# Mutating a nanobody against a Clostridium Se/S carrier-like protein

The surface this nanobody covers takes in one face of a helix, the neighbouring strands and nearby loops, including the stretch near the N-terminus. It belongs to a putative Se/S carrier protein-like domain-containing protein from Clostridium.

Target sequence: MNSFNDRNFIVIIASSNRGAFLYKKLIELGVNVEIMATPCRLSKGCTRSIKCSREQFDIIKEQAQKYNITINGIYERIIENKKYKYVKVE

Starting nanobody: EVQLVESGGGLVQAGESLRLSCAASGSTSSILQWGWYRQPPGKQREGVAAINNKGSTYYAESVKGRFAISKANAKNTVYLQMNSLRPEDTAVYYCKVGEAFNSYWGQGTQVTVSS

This is the structural model for those sequences.
């Protein structure tokens, strides 16, 4: 799953430390994702999100389950009028 | 903290090559992934190439076969070899590094490809 051009999805992780851990494991597996701060509209605290493509959902969920990491939702990030809009997809 | 310095941009003719460099300094032992992004005139920034700390490489479809990313671990430097350049490759090219909690961007280097 090496799609570089379709990284428009944000996987919300329940905690900053667990988000950072999951990101590290994905990179070690060769899963090309980005880490970012969770947008404030999508979380009540300082958490981390994994920016990814749709093809990467299964491997991300598999790794999260393996390490007992809670995913609080997956959102599509859409650009409208040079602003980000977030649409929940899972 | 990590500081990034891009170099190697310039003006070239279509079909020519350029090599971009991105040197990282500061606390570099935590870097997990290196990437090149570009912003064409009037367009959104887009991913070009990435390499992780295990050596796996990733490319945008529009540059596959023409661009090559590589890393010199001893120099904390990542390179983008850009061959067979086209006018649509004209953009500001940015280096980005990712760590577990942070990412850092360079200031960018202009690449202009004339016909």

All structures and binding outcomes here come from a prediction model, not from measurement. Residues are numbered sequentially along each chain, not by an antibody scheme. Each round mutates the baseline, the best nanobody so far, and is compared with it.

## Round 1: N to F at position 53

The starting nanobody has no reliable pose, so its CDR2 residue N53 has no known partners. What does phenylalanine do here?

Predicted affinity increases, and this becomes the baseline. F53 rests against target I27 and E28. Its ring probably provides an anchor by covering nonpolar surface on the helix.

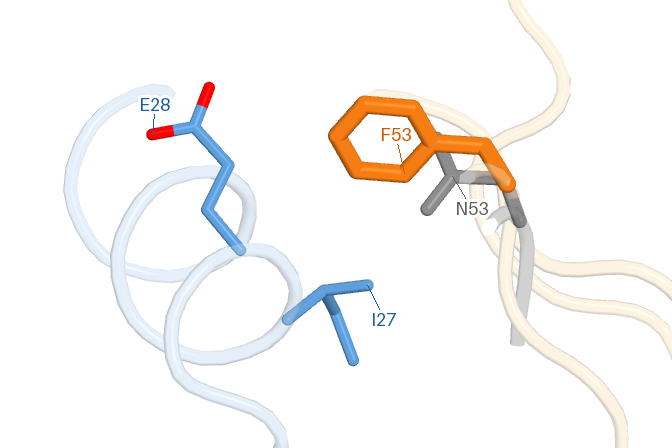
N to F at position 53 beside target I27 and E28, with the old side chain gray, the new one orange and target residues blue. The close-ups each come from a single predicted structure, whose polar contacts are dashed; the text counts only contacts that most of the models share.

## Round 2: Y to S at position 58

Binder Y58 lies against target G30 and N32 and hydrogen-bonds to the G30 backbone. How does the much smaller serine compare?

Predicted binding is weaker, so tyrosine stays. S58 touches target N2 and hydrogen-bonds to N32, which apparently cannot replace a ring covering the G30 loop.

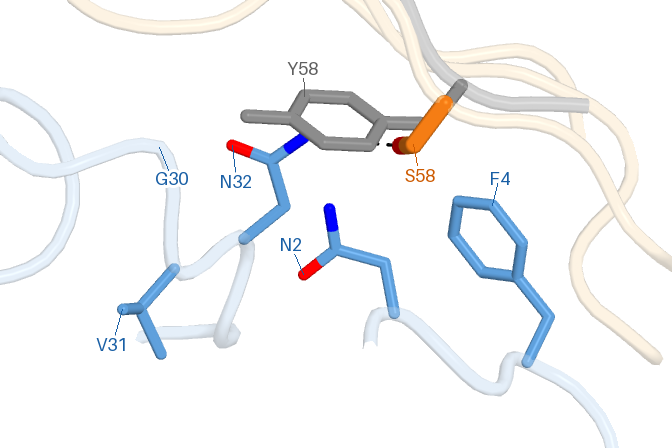
Y to S at position 58, with target N2, F4, G30 and N32.

## Round 3: A to V at position 50, Y to F at positions 58 and 59

In CDR2, A50 contacts target F4, Y58 sits on target G30 and N32, and Y59 grazes F4. What follows when all three become more hydrophobic?

The set is predicted to strengthen binding and is carried forward. V50 reaches target F4 and N32. F58 gives up the hydroxyl's hydrogen bond but adds F4 to its partners, while F59 makes no lasting contact. Binder Q33 gains a hydrogen bond to target Y23. Better packing around F4 is a plausible cause, though no mutation can be credited alone.

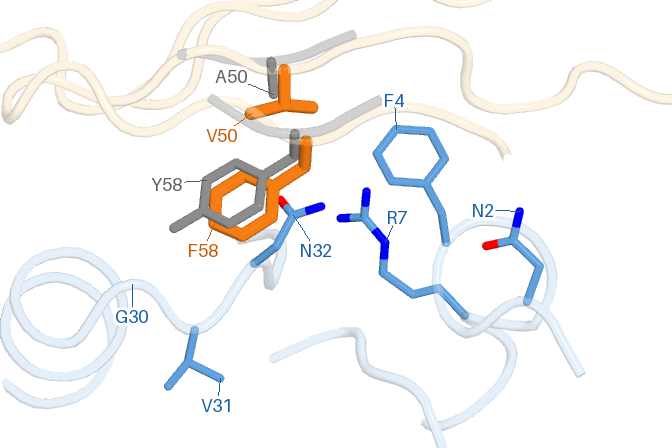
Y to F at position 58 and A to V at position 50, with target F4, G30 and N32.

## Round 4: F to L at position 53

Binder F53 leans on target I27 and E28. What happens with leucine, also hydrophobic but not aromatic?

Predicted affinity falls sharply, and the baseline stands. No reliable pose remains, suggesting that the site needs the ring's size or flat shape as well as its hydrophobicity.

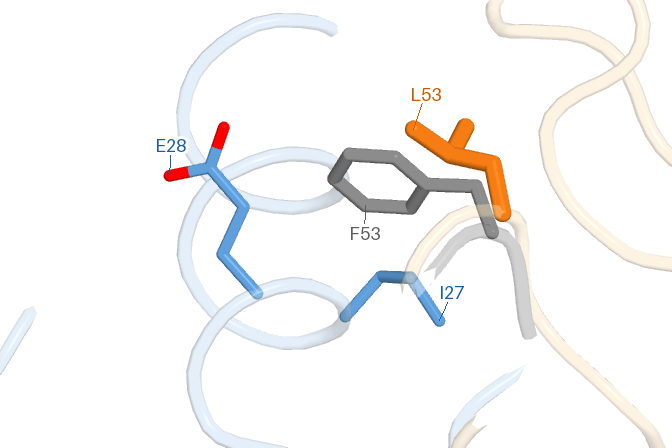
F to L at position 53, with target I27 and E28.

## Round 5: F to R at position 101

In CDR3, F101 contacts target S16 and A20, and its backbone hydrogen-bonds to target R48. How does arginine fare?

It is predicted to diminish binding and is dropped. R101 keeps the backbone bond and adds a hydrogen bond to target N17, but loses the packing. Covering the small helix residues seems to matter more, and a positive charge near R48 may also cost something.

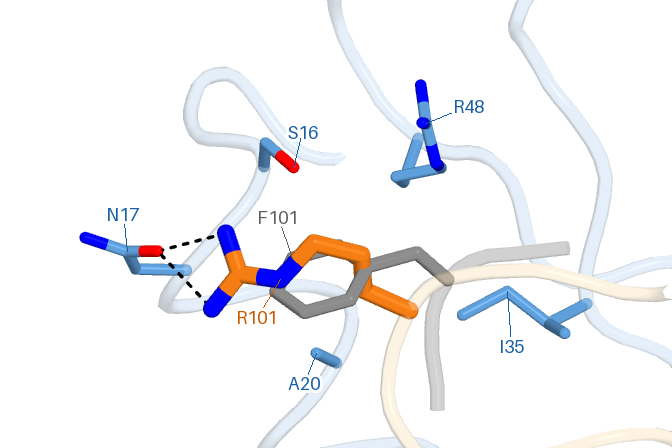
F to R at position 101, with target S16, N17, A20 and R48.

## Round 6: K to D at position 96

Binder K96, at the base of CDR3, forms a salt bridge with target E34. What does reversing its charge do?

Predicted affinity decreases, so lysine remains. D96 has no stable partner and the pose shifts. Binder Q33 picks up target E34 and I35, but binder Y37 loses its bond to E34, and binder F53 and K54 leave target E28. Repulsion between D96 and E34 is a likely cause.

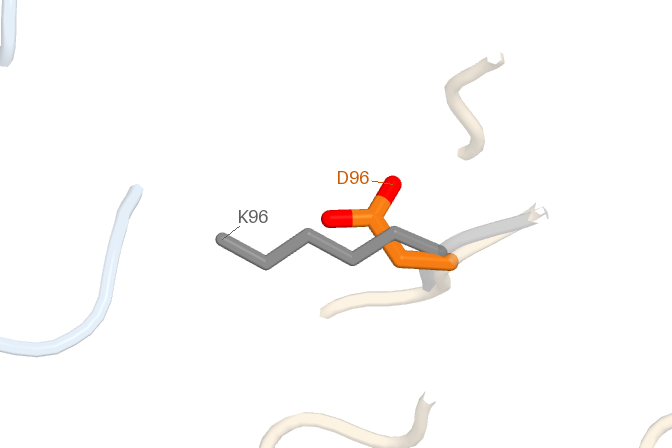
K to D at position 96, with the old binder overlaid on the new pose and no target residue near enough to draw.

## Round 7: A to W at position 100

Binder A100 only brushes target A20, Y23 and I35. What comes of putting tryptophan there?

Predicted binding is much weaker, and the mutation is discarded. W100 contacts target G19, A20, Y23, I35 and R48 through I50, and hydrogen-bonds with S16 and R48. However, the pose moves: binder F53 leaves target E28, binder F58 leaves target G30, and the salt bridge to target E34 breaks. The bulky ring appears to gain its contacts at the expense of the wider fit.

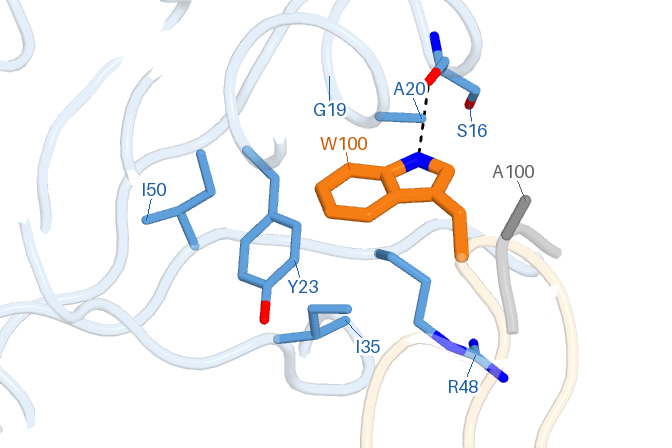
A to W at position 100, with the old binder overlaid on the new pose, near target S16, A20, Y23, I35 and R48.

## Round 8: E to L at position 99, A to Y at position 100, F to W at position 101

Binder E99 and A100 skim target Y23 and I35, while F101 covers target S16 and A20. How does this rebuilt CDR3 tip perform?

Predicted affinity drops steeply, leaving the baseline unchanged. L99 stays marginal and Y100 hydrogen-bonds to target K24. W101 keeps the backbone bond to target R48 but loses the helix packing. The tip may be too crowded, although the mutations cannot be separated.

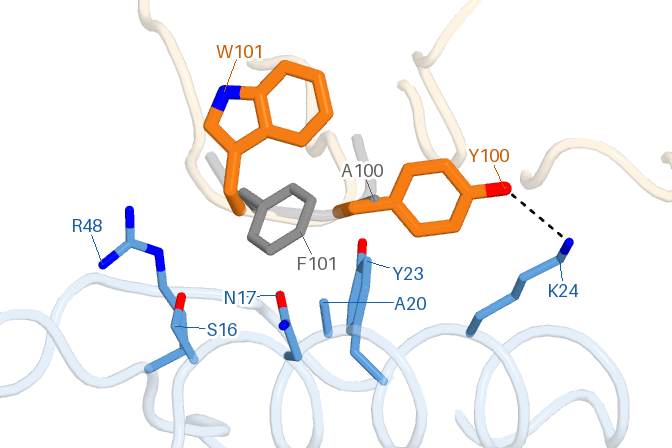
F to W at position 101 and A to Y at position 100, with target S16, A20, K24 and R48.

## Round 9: K to L at position 96

Binder K96 still pairs with target E34. What if an uncharged leucine takes its place?

Predicted affinity rises, giving a new baseline. L96 packs against E34. Binder Q33, Y37 and F53 gain contact with target I27, R7 and K24, respectively, though some contacts go, including the Y37 bond to E34. The salt bridge is evidently dispensable. Leucine may be easier to bury than lysine, without the repulsion expected of aspartate.

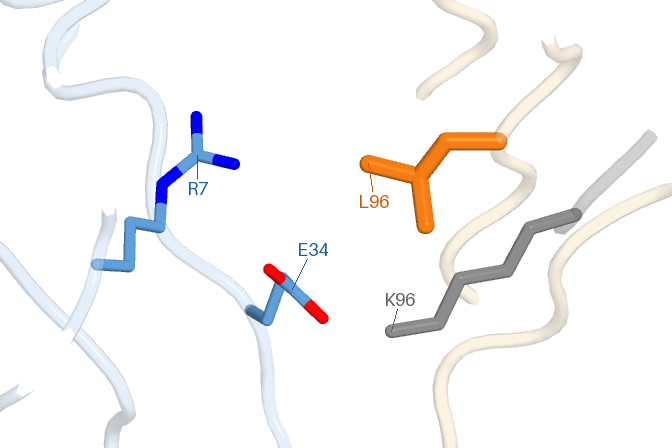
K to L at position 96, with target R7 and E34.

## Round 10: F to Y at position 59

Binder F59 now just grazes target F4. Does restoring the original tyrosine matter?

Predicted binding is essentially unchanged, and F59 is kept. Y59 is equally peripheral, and binder Q44 picks up target D6. This suggests that positions 50 and 58 account for the gain in round 3.

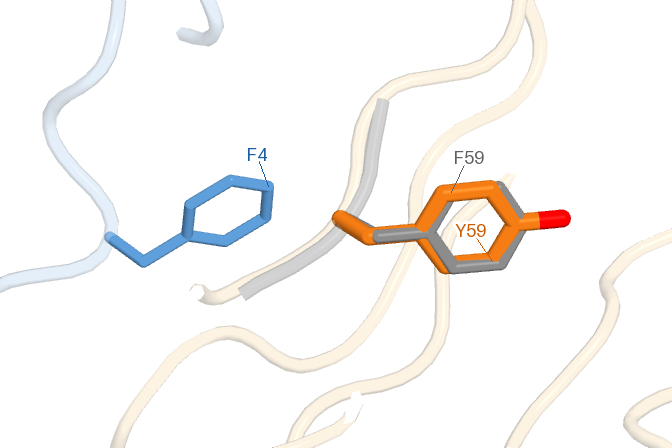
F to Y at position 59, with target F4.

## Round 11: S to G at position 103

Binder S103 touches target E34 and hydrogen-bonds to the backbone of target I35 through both its backbone and its side chain. What is the effect of glycine?

It is predicted to weaken binding severely and is not adopted. The complex has no dependable pose. Losing the hydroxyl and loosening the backbone probably undo the pairing with the target strand.

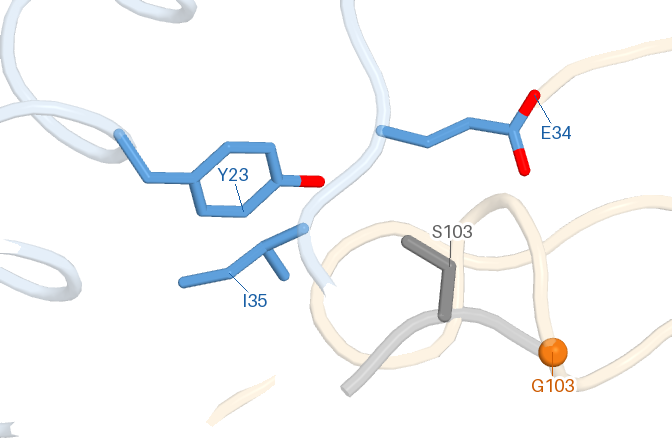
S to G at position 103, overlaid on the earlier pose, with target Y23, E34 and I35.

## Round 12: E to D at position 99

Binder E99 makes only glancing contact with target Y23 and I35. How does a shorter acid compare?

Predicted affinity falls, so glutamate stays. D99 is just as marginal, but binder F101 loses target S16. The local contacts do not explain this; the loop's shape may change.

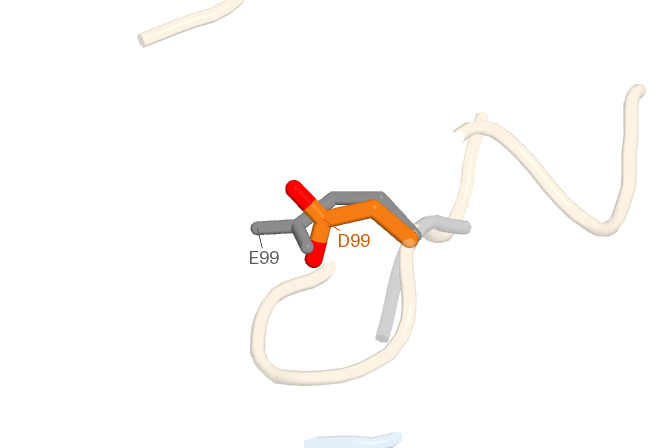
E to D at position 99, with no target residue near enough to draw.

## Round 13: L to I at position 32, G to D at position 98, S to G at position 103

Binder L32, in CDR1, rests on target Y23 and K24, G98 brushes Y23, and S103 pairs with target I35. What do these mutations do together?

Predicted binding is weaker, and the baseline holds. In a shifted pose, I32 keeps the same partners, G103 loses the strand pairing, and D98 contacts I35 and forms a salt bridge with target R48. The loss is milder than with G103 alone, perhaps because of that bridge, though D98 is never tested separately.

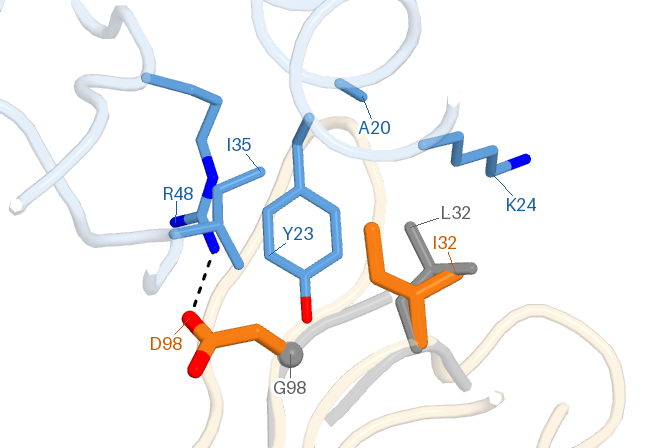
L to I at position 32 and G to D at position 98, with the old binder overlaid on the new pose, near target Y23, K24, I35 and R48.

## Round 14: L to I at position 32, E to D at position 99, S to G at position 103

Binder L32 contacts target Y23 and K24, E99 skims Y23 and I35, and S103 bonds to I35. How does this combination fare?

Predicted affinity decreases greatly, and none of it is kept. No reliable pose emerges. G103 alone has the same effect, so I32 cannot be judged here.

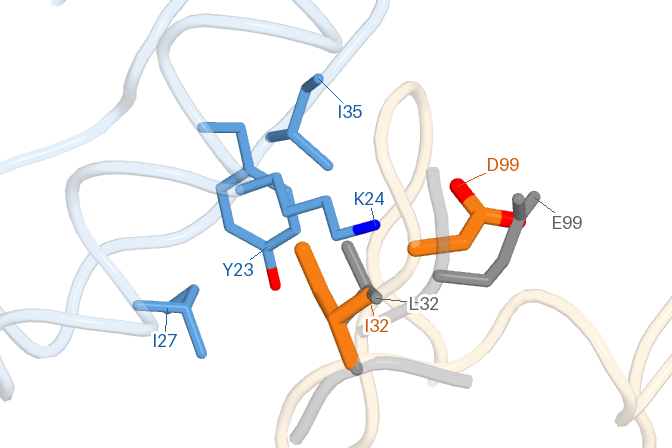
L to I at position 32 and E to D at position 99, overlaid on the earlier pose, with target Y23, K24, I27 and I35.

## Round 15: F to A at position 53

Binder F53 now spans target K24, I27 and E28. What happens when it is trimmed to alanine?

Predicted binding is far weaker, so phenylalanine remains. A53 makes no lasting contact, and binder Q33 loses its bonds to target Y23 and V33. New contacts with target F4, D6 and N32 do not compensate, supporting the idea that the ring anchors the helix side.

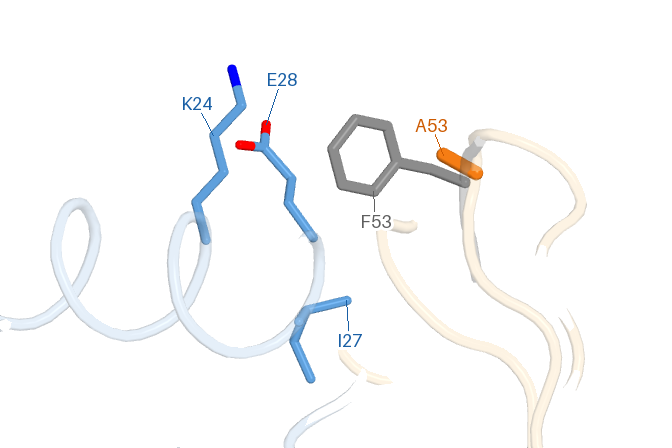
F to A at position 53, with target K24, I27 and E28.

## Round 16: F to H at position 53, F to W at position 59, S to N at position 103

Binder F53 covers target K24, I27 and E28, F59 grazes target F4, and S103 pairs with target I35. What do two different rings and an amide bring?

They are predicted to diminish binding greatly and are set aside. H53 hardly reaches the helix, and W59 stays peripheral. N103 hydrogen-bonds to the I35 backbone but loses the backbone-to-backbone pairing. Either position 53 or 103 could be responsible.

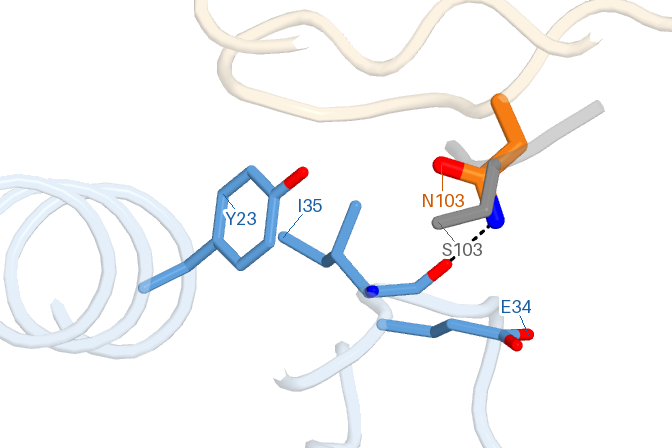
S to N at position 103, with target Y23, E34 and I35.

## Round 17: Q to K at position 33, N to Y at position 52, F to K at position 59

Binder Q33 touches target I27 and hydrogen-bonds to target Y23 and the V33 backbone. Binder N52 bonds to the I27 backbone, and F59 skims target F4. What results from replacing all three?

Predicted affinity plunges, and the baseline is retained. With no trustworthy pose the cause is uncertain, but a charge and a bulky ring may fit poorly where the amides made hydrogen bonds.

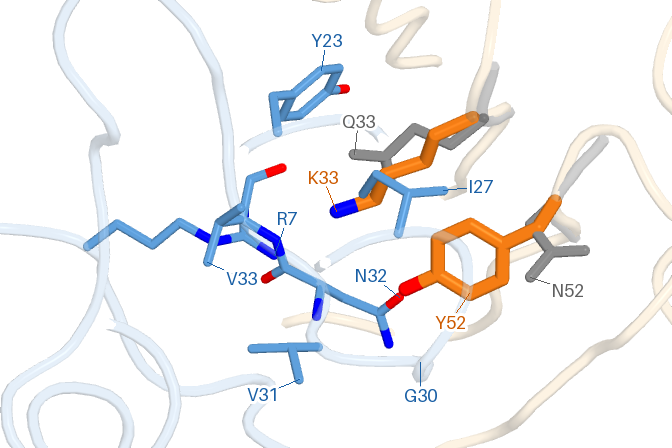
N to Y at position 52 and Q to K at position 33, overlaid on the earlier pose, with target Y23, I27 and V33.

## Round 18: F to Y at position 58, F to N at position 59, A to S at position 100

Binder F58 lies on target F4 and G30, F59 grazes F4, and A100 brushes target A20, Y23 and I35. What is the effect of making each more polar?

Predicted affinity holds about level, and the baseline stays. Each new residue has the same partners as the old. Binder Q33 loses its hydrogen bonds, while binder Q44 and A60 gain target D6 and F4. Keeping a ring at 58 and a small residue at 100 probably preserves the fit.

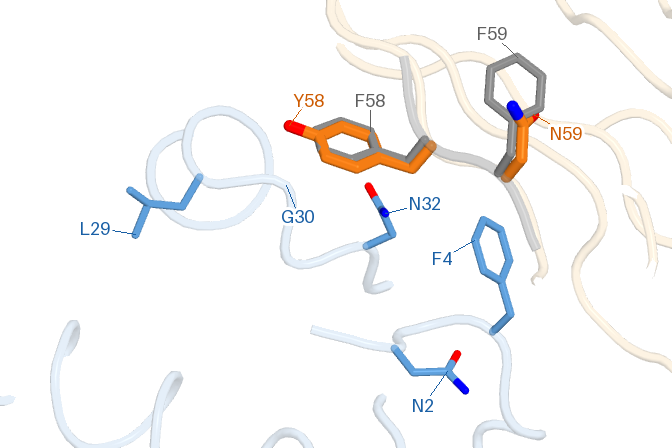
F to Y at position 58 and F to N at position 59, with target F4, G30 and N32.

## What this target wants from a binder

The best design comes from round 9 and carries V50, F53, F58, F59 and L96. Its predicted binding is far stronger than the starting nanobody's, with moderate confidence in the modelled interface.

Final nanobody: EVQLVESGGGLVQAGESLRLSCAASGSTSSILQWGWYRQPPGKQREGVAVINFKGSTFFAESVKGRFAISKANAKNTVYLQMNSLRPEDTAVYYCLVGEAFNSYWGQGTQVTVSS

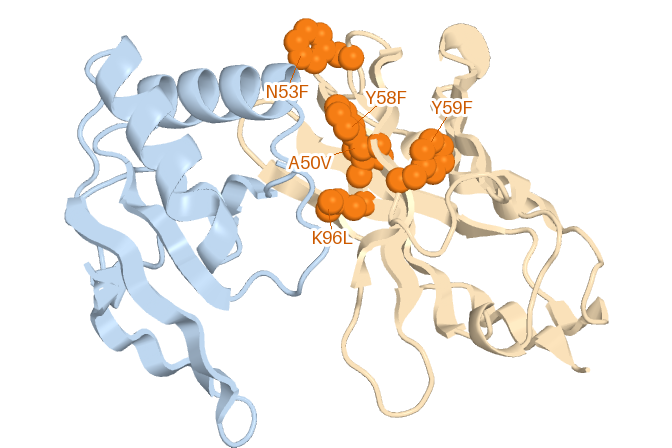
The final complex, with the target pale blue, the binder pale orange and side chains that differ from the start as orange spheres.

On the target helix, the predictions favor phenylalanine at binder position 53, over K24, I27 and E28, and at 101, over S16 and A20. Binder L32, Q33 and N52 add packing and hydrogen bonds alongside. Around target F4, they favor an aromatic ring at binder 58, accompanied by valine at 50, while 59 tolerates variety. Along the target strand, they favor serine at binder 103 to pair with I35 and leucine at 96 against E34.

The predictions disfavor smaller or more polar residues at binder 53, arginine at 101, glycine at 103, aspartate at 96 or 99, and large rings at 100. Extra local contacts are a poor trade when they pull the nanobody away from these anchors.